Biochemist: The target is a helix-turn-helix domain-containing protein from Pseudomonas aeruginosa, possibly just one domain of it, and the binder is a 124-residue nanobody.

Target: GADPGRPAVARLQALLAERLAEPPDLDEMAEQVGLSKYHLLRAFKKATGLSPRQWSMQLRTRRALGLLRRGLAVGEVAHALGFADQSHLTRYFTSAYGISPGRYQRAVRG

Starting nanobody: QVQLVESGGGLVQAGDSLRLACAASGITLSNYAVGWFRQAPGKEREYIARINRSGSSTYYADSVKGRYTISRDNAKNTAYLQMNSLKPEDTANYYCAAIRFDGGDDGEDDYDYWGQGTQVTVSS

Predicted complex (target, then binder):
Amino acid sequence: GADPGRPAVARLQALLAERLAEPPDLDEMAEQVGLSKYHLLRAFKKATGLSPRQWSMQLRTRRALGLLRRGLAVGEVAHALGFADQSHLTRYFTSAYGISPGRYQRAVRG
Amino acid sequence: QVQLVESGGGLVQAGDSLRLACAASGITLSNYAVGWFRQAPGKEREYIARINRSGSSTYYADSVKGRYTISRDNAKNTAYLQMNSLKPEDTANYYCAAIRFDGGDDGEDDYDYWGQGTQVTVSS
Repeated sequence: GADPGRPAVARLQALLAERLAEPPDLDEMAEQVGLSKYHLLRAFKKATGLSPRQWSMQLRTRRALGLLRRGLAVGEVAHALGFADQSHLTRYFTSAYGISPGRYQRAVRG
Repeated sequence: QVQLVESGGGLVQAGDSLRLACAASGITLSNYAVGWFRQAPGKEREYIARINRSGSSTYYADSVKGRYTISRDNAKNTAYLQMNSLKPEDTANYYCAAIRFDGGDDGEDDYDYWGQGTQVTVSS
């Protein structure tokens, strides 16, 4: 039968994607889906293999690729996606892709 | 540049109280959850308390529950840890840390920024 936590996870993913720059905290997420914080984390991890934080950070770094290709400066990309600063974006981006955002941008634009 | 600066540590007697402060610059702390960690000599760092962005939700480790109170004053860009009924086993270097996205199984590897620490020594 259906996993009763699966619809809640889909709703959380939609919420996280909508609010990448200003993410909901755990209390807000739990309220949105009517689960305890503990059950929410377990259900989300079971369905995605990641915590909501990890999932959101991966989406942000993926979205950064598109913005960099469009020519936004690295600092502008960090701001648009809700990273604390350019260094914060660079740390996560380089961890995900093995190349700095600036170097990636130069490679894809020119 | 982002800085978290802890203050309020020192040498006290068992049974005393101390209030630690974590003053932030370079970020708006109201956008972050704040955690407190401590590390005694030769031991692993212990996650002891957390307060969410609004201050509406807190967490405490069993080792400190009932004795420590975490709070925040977002207007002053500062978080606090009130420590009561201190014991010699509370002796440690205390760190505050900030995490923008409080949406996971938050261990020390998840925190975005860290303070340098403030030493608390509790003598018997």

How does the starting design sit on the target?

Structural biologist: The prediction cannot place it reliably, so none of its contacts can be trusted. The structures and effects we discuss all come from a computational model, and none is measured. Residues are numbered sequentially along each chain, without an antibody numbering scheme.

Biochemist: Each design builds on the best design so far and is compared with it. What does D105F do in the nanobody's CDR3?

Structural biologist: D105 has no known partner, and replacing it with phenylalanine is predicted to weaken binding. The nanobody remains unplaced, so no contact explains the loss.

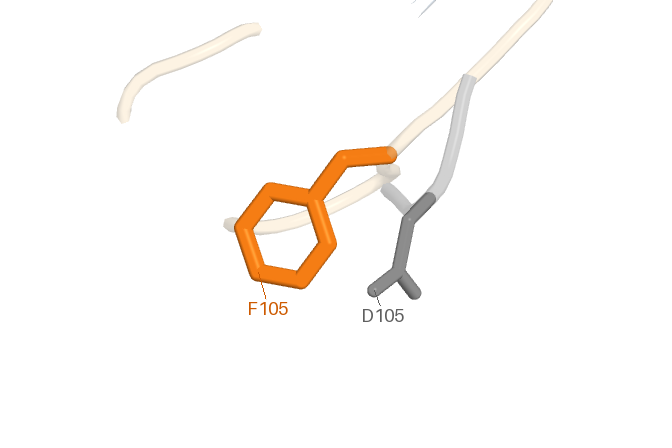
D105F, with no target residue close enough to draw; close-ups show the old side chain in gray, the new one in orange and target residues in blue. Throughout, dashed lines are the polar contacts of just the one model drawn; the text counts only contacts that most of the models share.

Biochemist: What about F101W, enlarging a CDR3 ring whose contacts are also unknown?

Structural biologist: Predicted binding weakens. The pose is still uncertain, so I cannot say whether the larger ring crowds anything. F101 stays.

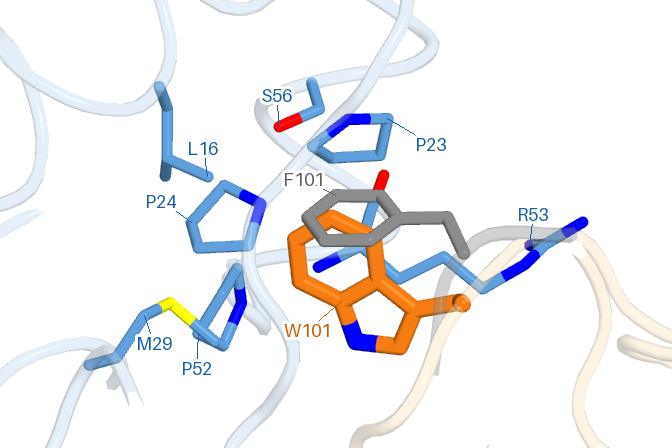
F101W, with target residues including L16, P23, M29 and R53.

Biochemist: Next door, R100 has no established contacts either. How does R100I fare?

Structural biologist: Trading the positive charge for a branched hydrophobic side chain leaves predicted binding about the same. No clear pose emerges, and the arginine is retained.

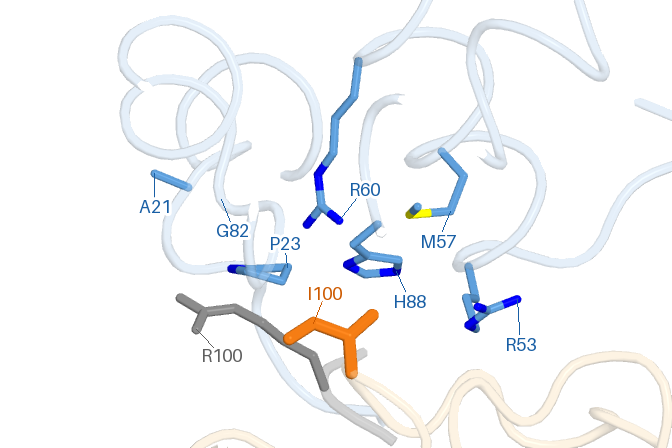
R100I, with target residues including A21, P23, G82 and H88.

Biochemist: And F101P, in the same unplaced loop?

Structural biologist: It is predicted to weaken binding. Proline removes both the ring and the backbone NH and restricts the loop, but without a dependable structure I cannot tell which matters.

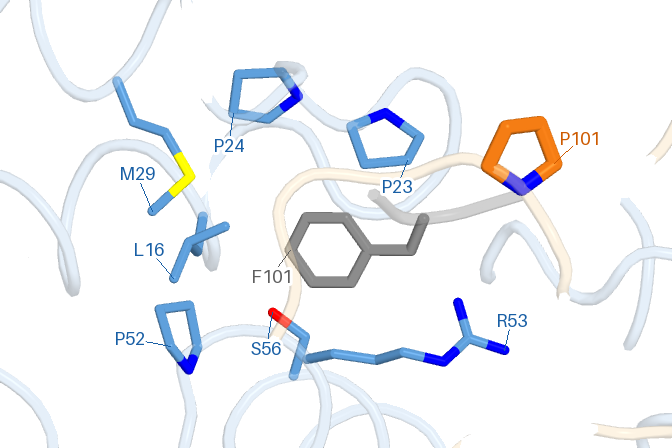
F101P, with target residues including P23, P24 and R53.

Biochemist: I99, near the start of CDR3, has no assigned partner. What happens with I99W?

Structural biologist: The model expects weaker binding. The added bulk brings no definite pose and the cause is unclear. We keep isoleucine.

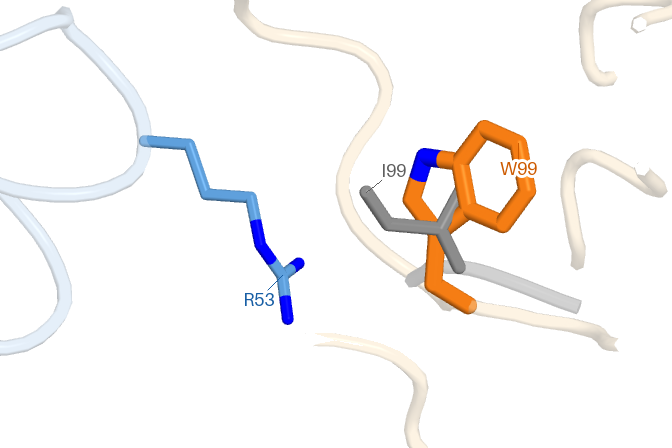
I99W, with target R53.

Biochemist: F101Y adds just a hydroxyl to the ring. What is its effect?

Structural biologist: Predicted binding is essentially unchanged, and the placement is still unresolved. The closest relative of phenylalanine seems tolerated, but F101 remains.

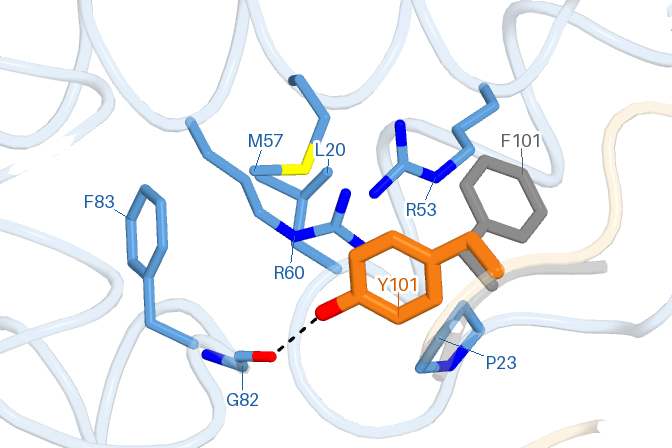
F101Y, with target residues including P23, M57, R60 and F83.

Biochemist: What about G104F, at a CDR3 glycine with no known contacts?

Structural biologist: Binding is predicted to weaken. The loop may need glycine's flexibility here, though with no reliable pose that is only a guess.

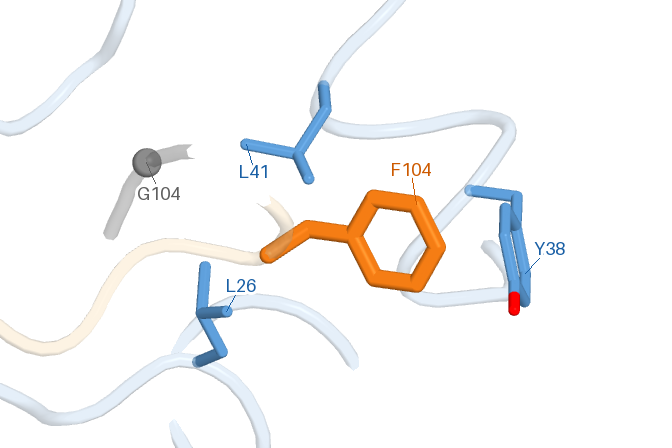
G104F, with the old binder laid onto the new pose and target L26, Y38 and L41 drawn.

Biochemist: In CDR2, S57 likewise has no defined partner. What does S57G do?

Structural biologist: Removing the side chain weakens predicted binding. The nanobody's position stays too uncertain to show why, and the serine is kept.

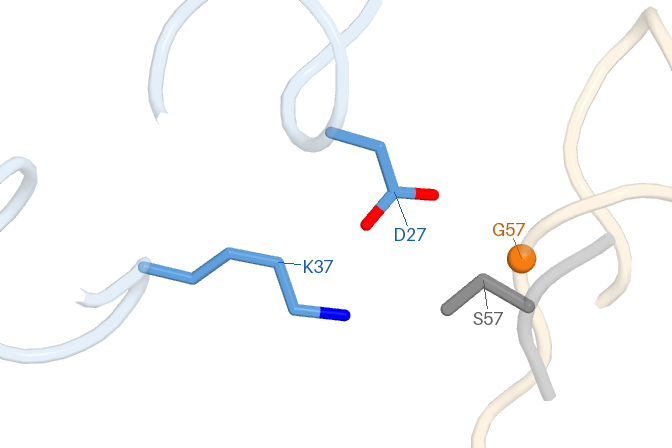
S57G, with target D27 and K37.

Biochemist: Back in CDR3, G103 has no contacts we can name. How does G103Y come out?

Structural biologist: It is predicted to strengthen binding greatly, and the nanobody now takes a well-defined pose. Y103 rests against target L16, P23, M29, R53 and S56, and hydrogen bonds to target S56 and R60. Its backbone also pairs with that of target L26. The ring probably fills a largely hydrophobic patch that glycine cannot, anchoring the loop. This becomes the best design so far.

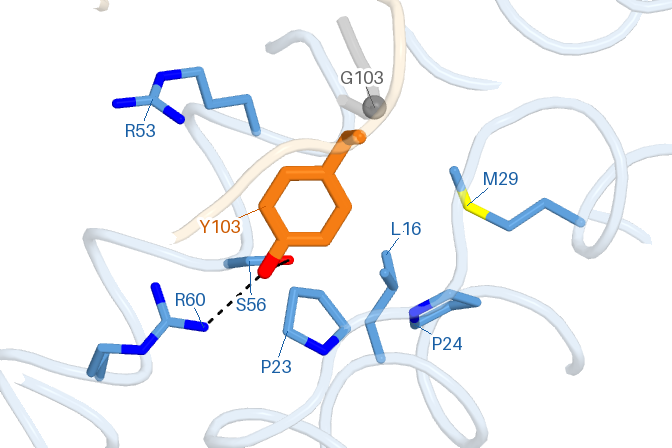
G103Y, with target residues including L16, P23, M29, R53, S56 and R60.

Biochemist: What does D110Y do in that design?

Structural biologist: D110, in CDR3, lies against target R53, forming a salt bridge and a backbone hydrogen bond with it. The substitution makes little difference to predicted binding. Tyrosine loses both polar interactions but still leans on the arginine, and that contact may offset them. D110 stays.

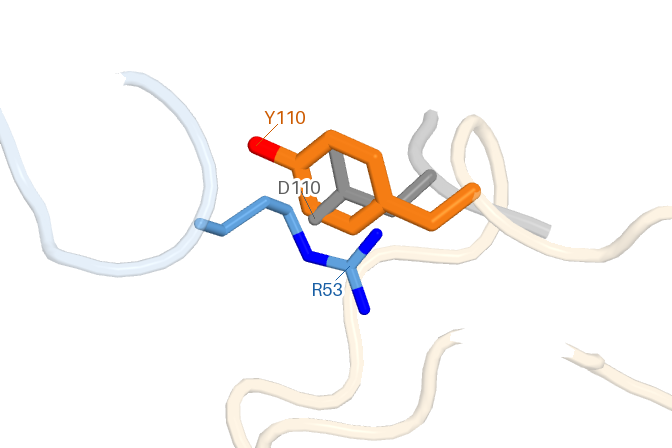
D110Y, with target R53.

Biochemist: What about two CDR3 substitutions together, R100I/Y103Q?

Structural biologist: R100 hydrogen bonds to the backbone of target A21 and G82 and lies against target H88, while Y103 covers the patch around target L16 and M29. Together, the substitutions are predicted to weaken binding. I100 keeps only the H88 contact. Q103 touches target M29 and R53 and bonds to the latter's backbone, but no longer reaches L16 or P23. Lost hydrogen bonds and poorer hydrophobic coverage could both contribute. R100I alone was neutral only in an unplaced design, so it cannot separate them. Neither is kept.

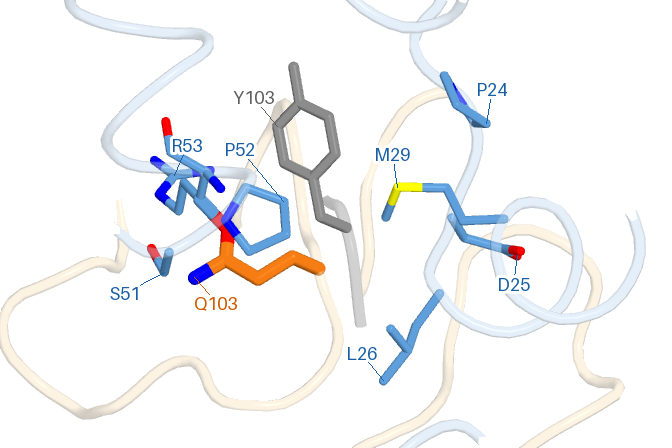
Y103Q, with target residues including L26, M29, P52 and R53.

Biochemist: And S57N/F101V, spanning CDR2 and CDR3?

Structural biologist: S57 hydrogen bonds to target D27. F101 nestles among target P23, M57, R60, G82, F83 and H88, with a backbone hydrogen bond to target R53. Predicted binding weakens sharply with this pair. N57 only grazes target D27 and K37, and V101 contacts just P23 and D25. Nanobody N52 gains a bond to D27, but R100 and Y103 lose some of their contacts. Valine may be too small for the ring's site, though S57N could share the blame. Both are dropped.

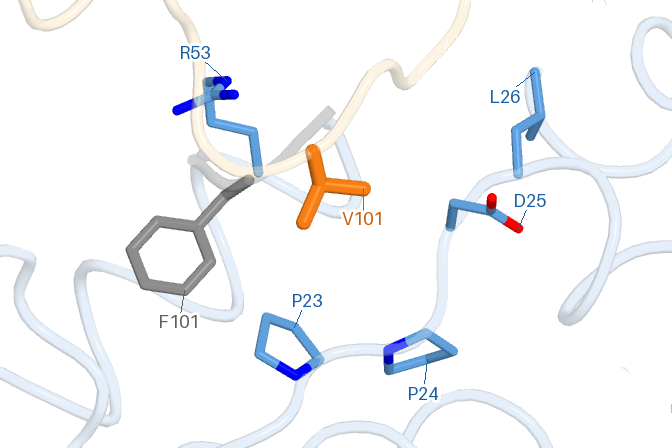
F101V, with the old binder laid onto the new pose and target residues including P23, D25 and R53 drawn.

Biochemist: At the end of CDR3, Y113 only brushes target A84. What happens with Y113F?

Structural biologist: The model predicts stronger binding. F113 settles against target A84 and H88, perhaps because the ring sits closer without a hydroxyl to accommodate. In CDR2, N52 gains a hydrogen bond to target D27, and nanobody R53 now bonds to the backbone of target P24 and rests on D25. Y103 loses touch with target S56. The gain may therefore reflect a wider adjustment of the interface. F113 is carried forward.

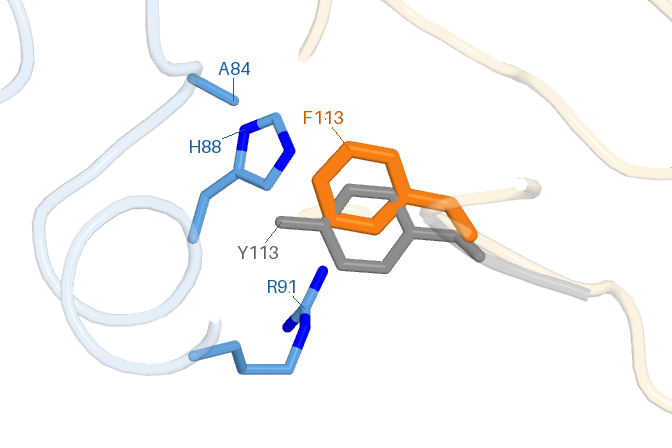
Y113F, with target A84, H88 and R91.

Biochemist: The nanobody's own R53 bonds to the backbone of target P23 and P24 and lies against D25. What does R53Q do?

Structural biologist: It is predicted to weaken binding. Glutamine finds no lasting contact with the target. Nanobody N52 switches from target D27 to D25, nanobody S56 loses its bond to D27, and R100 leaves target P23, although Y103 regains its bond to target S56. Arginine's reach and positive charge probably suit this acidic stretch, so it stays.

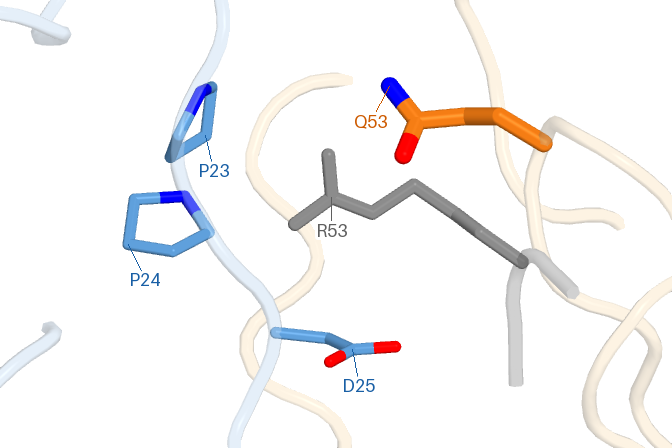
Nanobody R53Q, with target P23, P24 and D25.

Biochemist: F101 now contacts target P23, M57, R60, G82 and F83, and its backbone bonds to target R53. How does F101S fare?

Structural biologist: Predicted binding becomes far weaker, and the model can no longer place the nanobody. This single substitution suggests that the ring is an anchor. That fits the result with valine, and the earlier, less certain results in which tyrosine is tolerated while tryptophan and proline are not. F101 is retained.

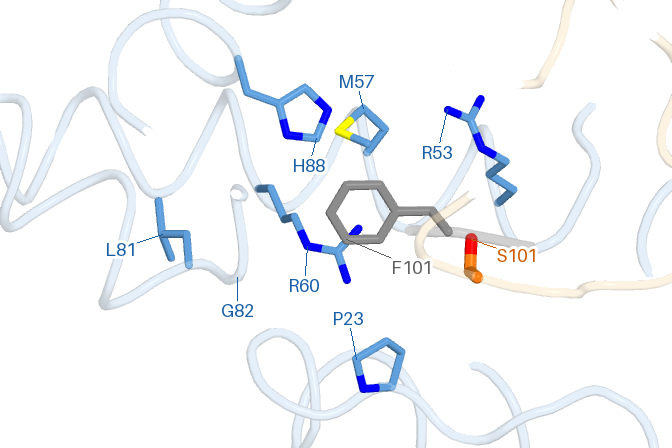
F101S, with target residues including P23, M57, R60 and G82.

Biochemist: What about D110Y in the present design, where D110 still has its salt bridge, backbone hydrogen bond and close contact with target R53?

Structural biologist: Here it is predicted to strengthen binding, and it joins the best design so far. As before, Y110 simply rests on target R53, and an aromatic ring can pair well with arginine. The contacts do not explain why the outcome differs. The only sequence difference is Y113F, so the benefit may depend on that context or reflect variation in the prediction.

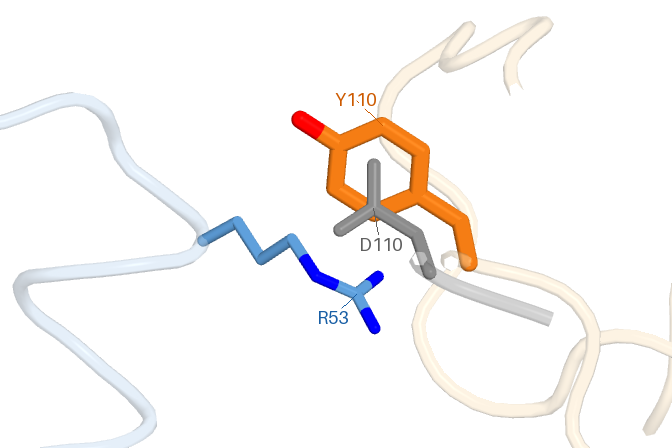
D110Y in the design carrying F113, with target R53.

Biochemist: How does I99L/Y103M come out?

Structural biologist: I99 only skims target R53, while Y103 at this stage lies against target L16, M29, P52 and R53. The pair strengthens predicted binding, and both are kept. L99 has no persistent target contact, and M103 touches the same residues as the tyrosine. Nanobody R53 gains a salt bridge with target D25, and D102 also moves against D25. F101 gains side-chain contact with target R53 and loses G82. Flexible methionine may fit the hydrophobic patch well, or leucine may reshape the loop, but neither can take the credit alone.

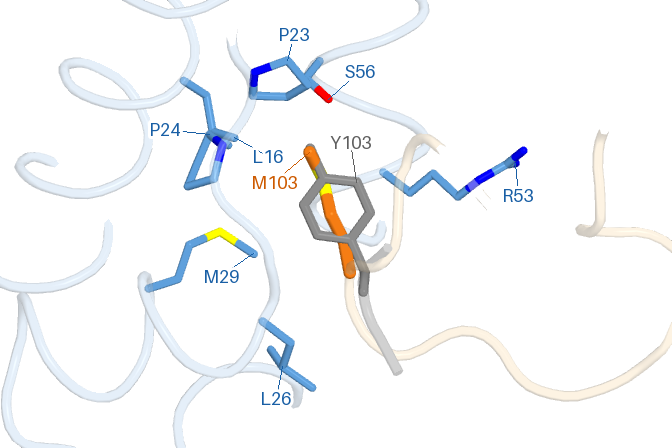
Y103M, with target residues including L16, P23, M29 and R53.

Biochemist: In CDR2, N52 hydrogen bonds to target D27. What is the effect of N52D?

Structural biologist: Weaker binding is predicted. D52 puts a negative charge close to D27, where the amide could donate a hydrogen bond, so repulsion is the likely cause. Nanobody S57 also loses a bond to target K37, and D102 loses contact with target D25. Asparagine stays.

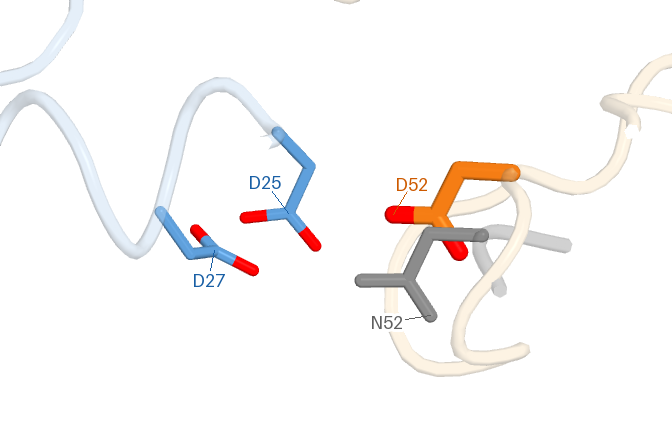
N52D, with target D25 and D27.

Biochemist: And D112Q, in CDR3?

Structural biologist: D112 sits against target H88 and Y92 and hydrogen bonds to both, while its backbone bonds to target R91. The substitution is predicted to weaken binding severely, and the pose becomes unreliable. Glutamine is longer and uncharged, so it probably cannot reproduce the arrangement that the short carboxylate makes with this helix. D112 is kept.

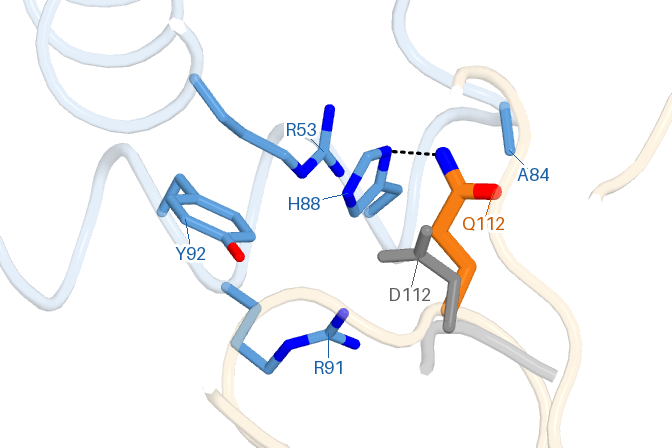
D112Q, with target residues including H88, R91 and Y92.

Biochemist: Which design is best overall?

Structural biologist: It is the one carrying I99L/G103M/D110Y/Y113F relative to the start. It is predicted to bind far more strongly, with a confidently modelled interface, though whether it really binds is unknown.

Final nanobody: QVQLVESGGGLVQAGDSLRLACAASGITLSNYAVGWFRQAPGKEREYIARINRSGSSTYYADSVKGRYTISRDNAKNTAYLQMNSLKPEDTANYYCAALRFDMGDDGEDYYDFWGQGTQVTVSS

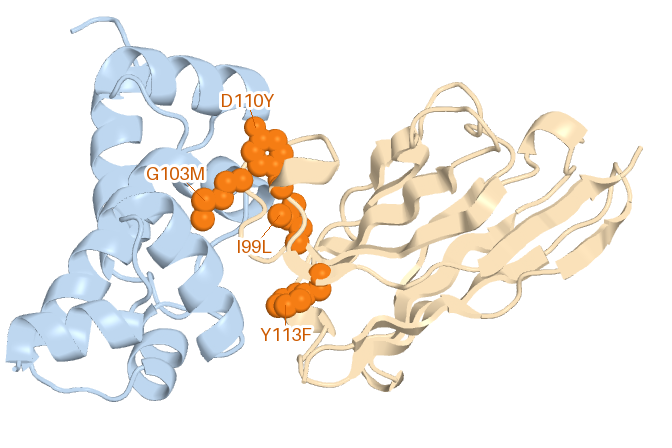
The final complex, with the target in pale blue, the nanobody in pale orange and the side chains that differ from the start as orange spheres.

Biochemist: So what does this target want from a binder?

Structural biologist: The predictions favor a CDR3 that combines hydrophobic anchors with precise polar contacts. Nanobody position 103 wants a sizeable hydrophobic side chain against target L16, M29, P52 and R53: tyrosine establishes the pose, and methionine serves well alongside L99. Position 101 wants phenylalanine among target P23, M57, R60 and F83. Aspartate at 112 holds target H88 and Y92, phenylalanine at 113 covers A84 and H88, and arginine at 100 reaches the backbone of A21 and G82. Tyrosine at 110, against target R53, helps only in the design carrying F113.

In CDR2, the predictions favor partners for the target's acidic residues, with arginine at 53 for D25 and asparagine at 52 for D27. They disfavor a negative charge at 52, glutamine at 53 or 112, and a small side chain at 101. Bulk alone is no recipe either: large aromatics at 99, 104 and 105 all weaken predicted binding, although that evidence comes only from designs without a reliable pose.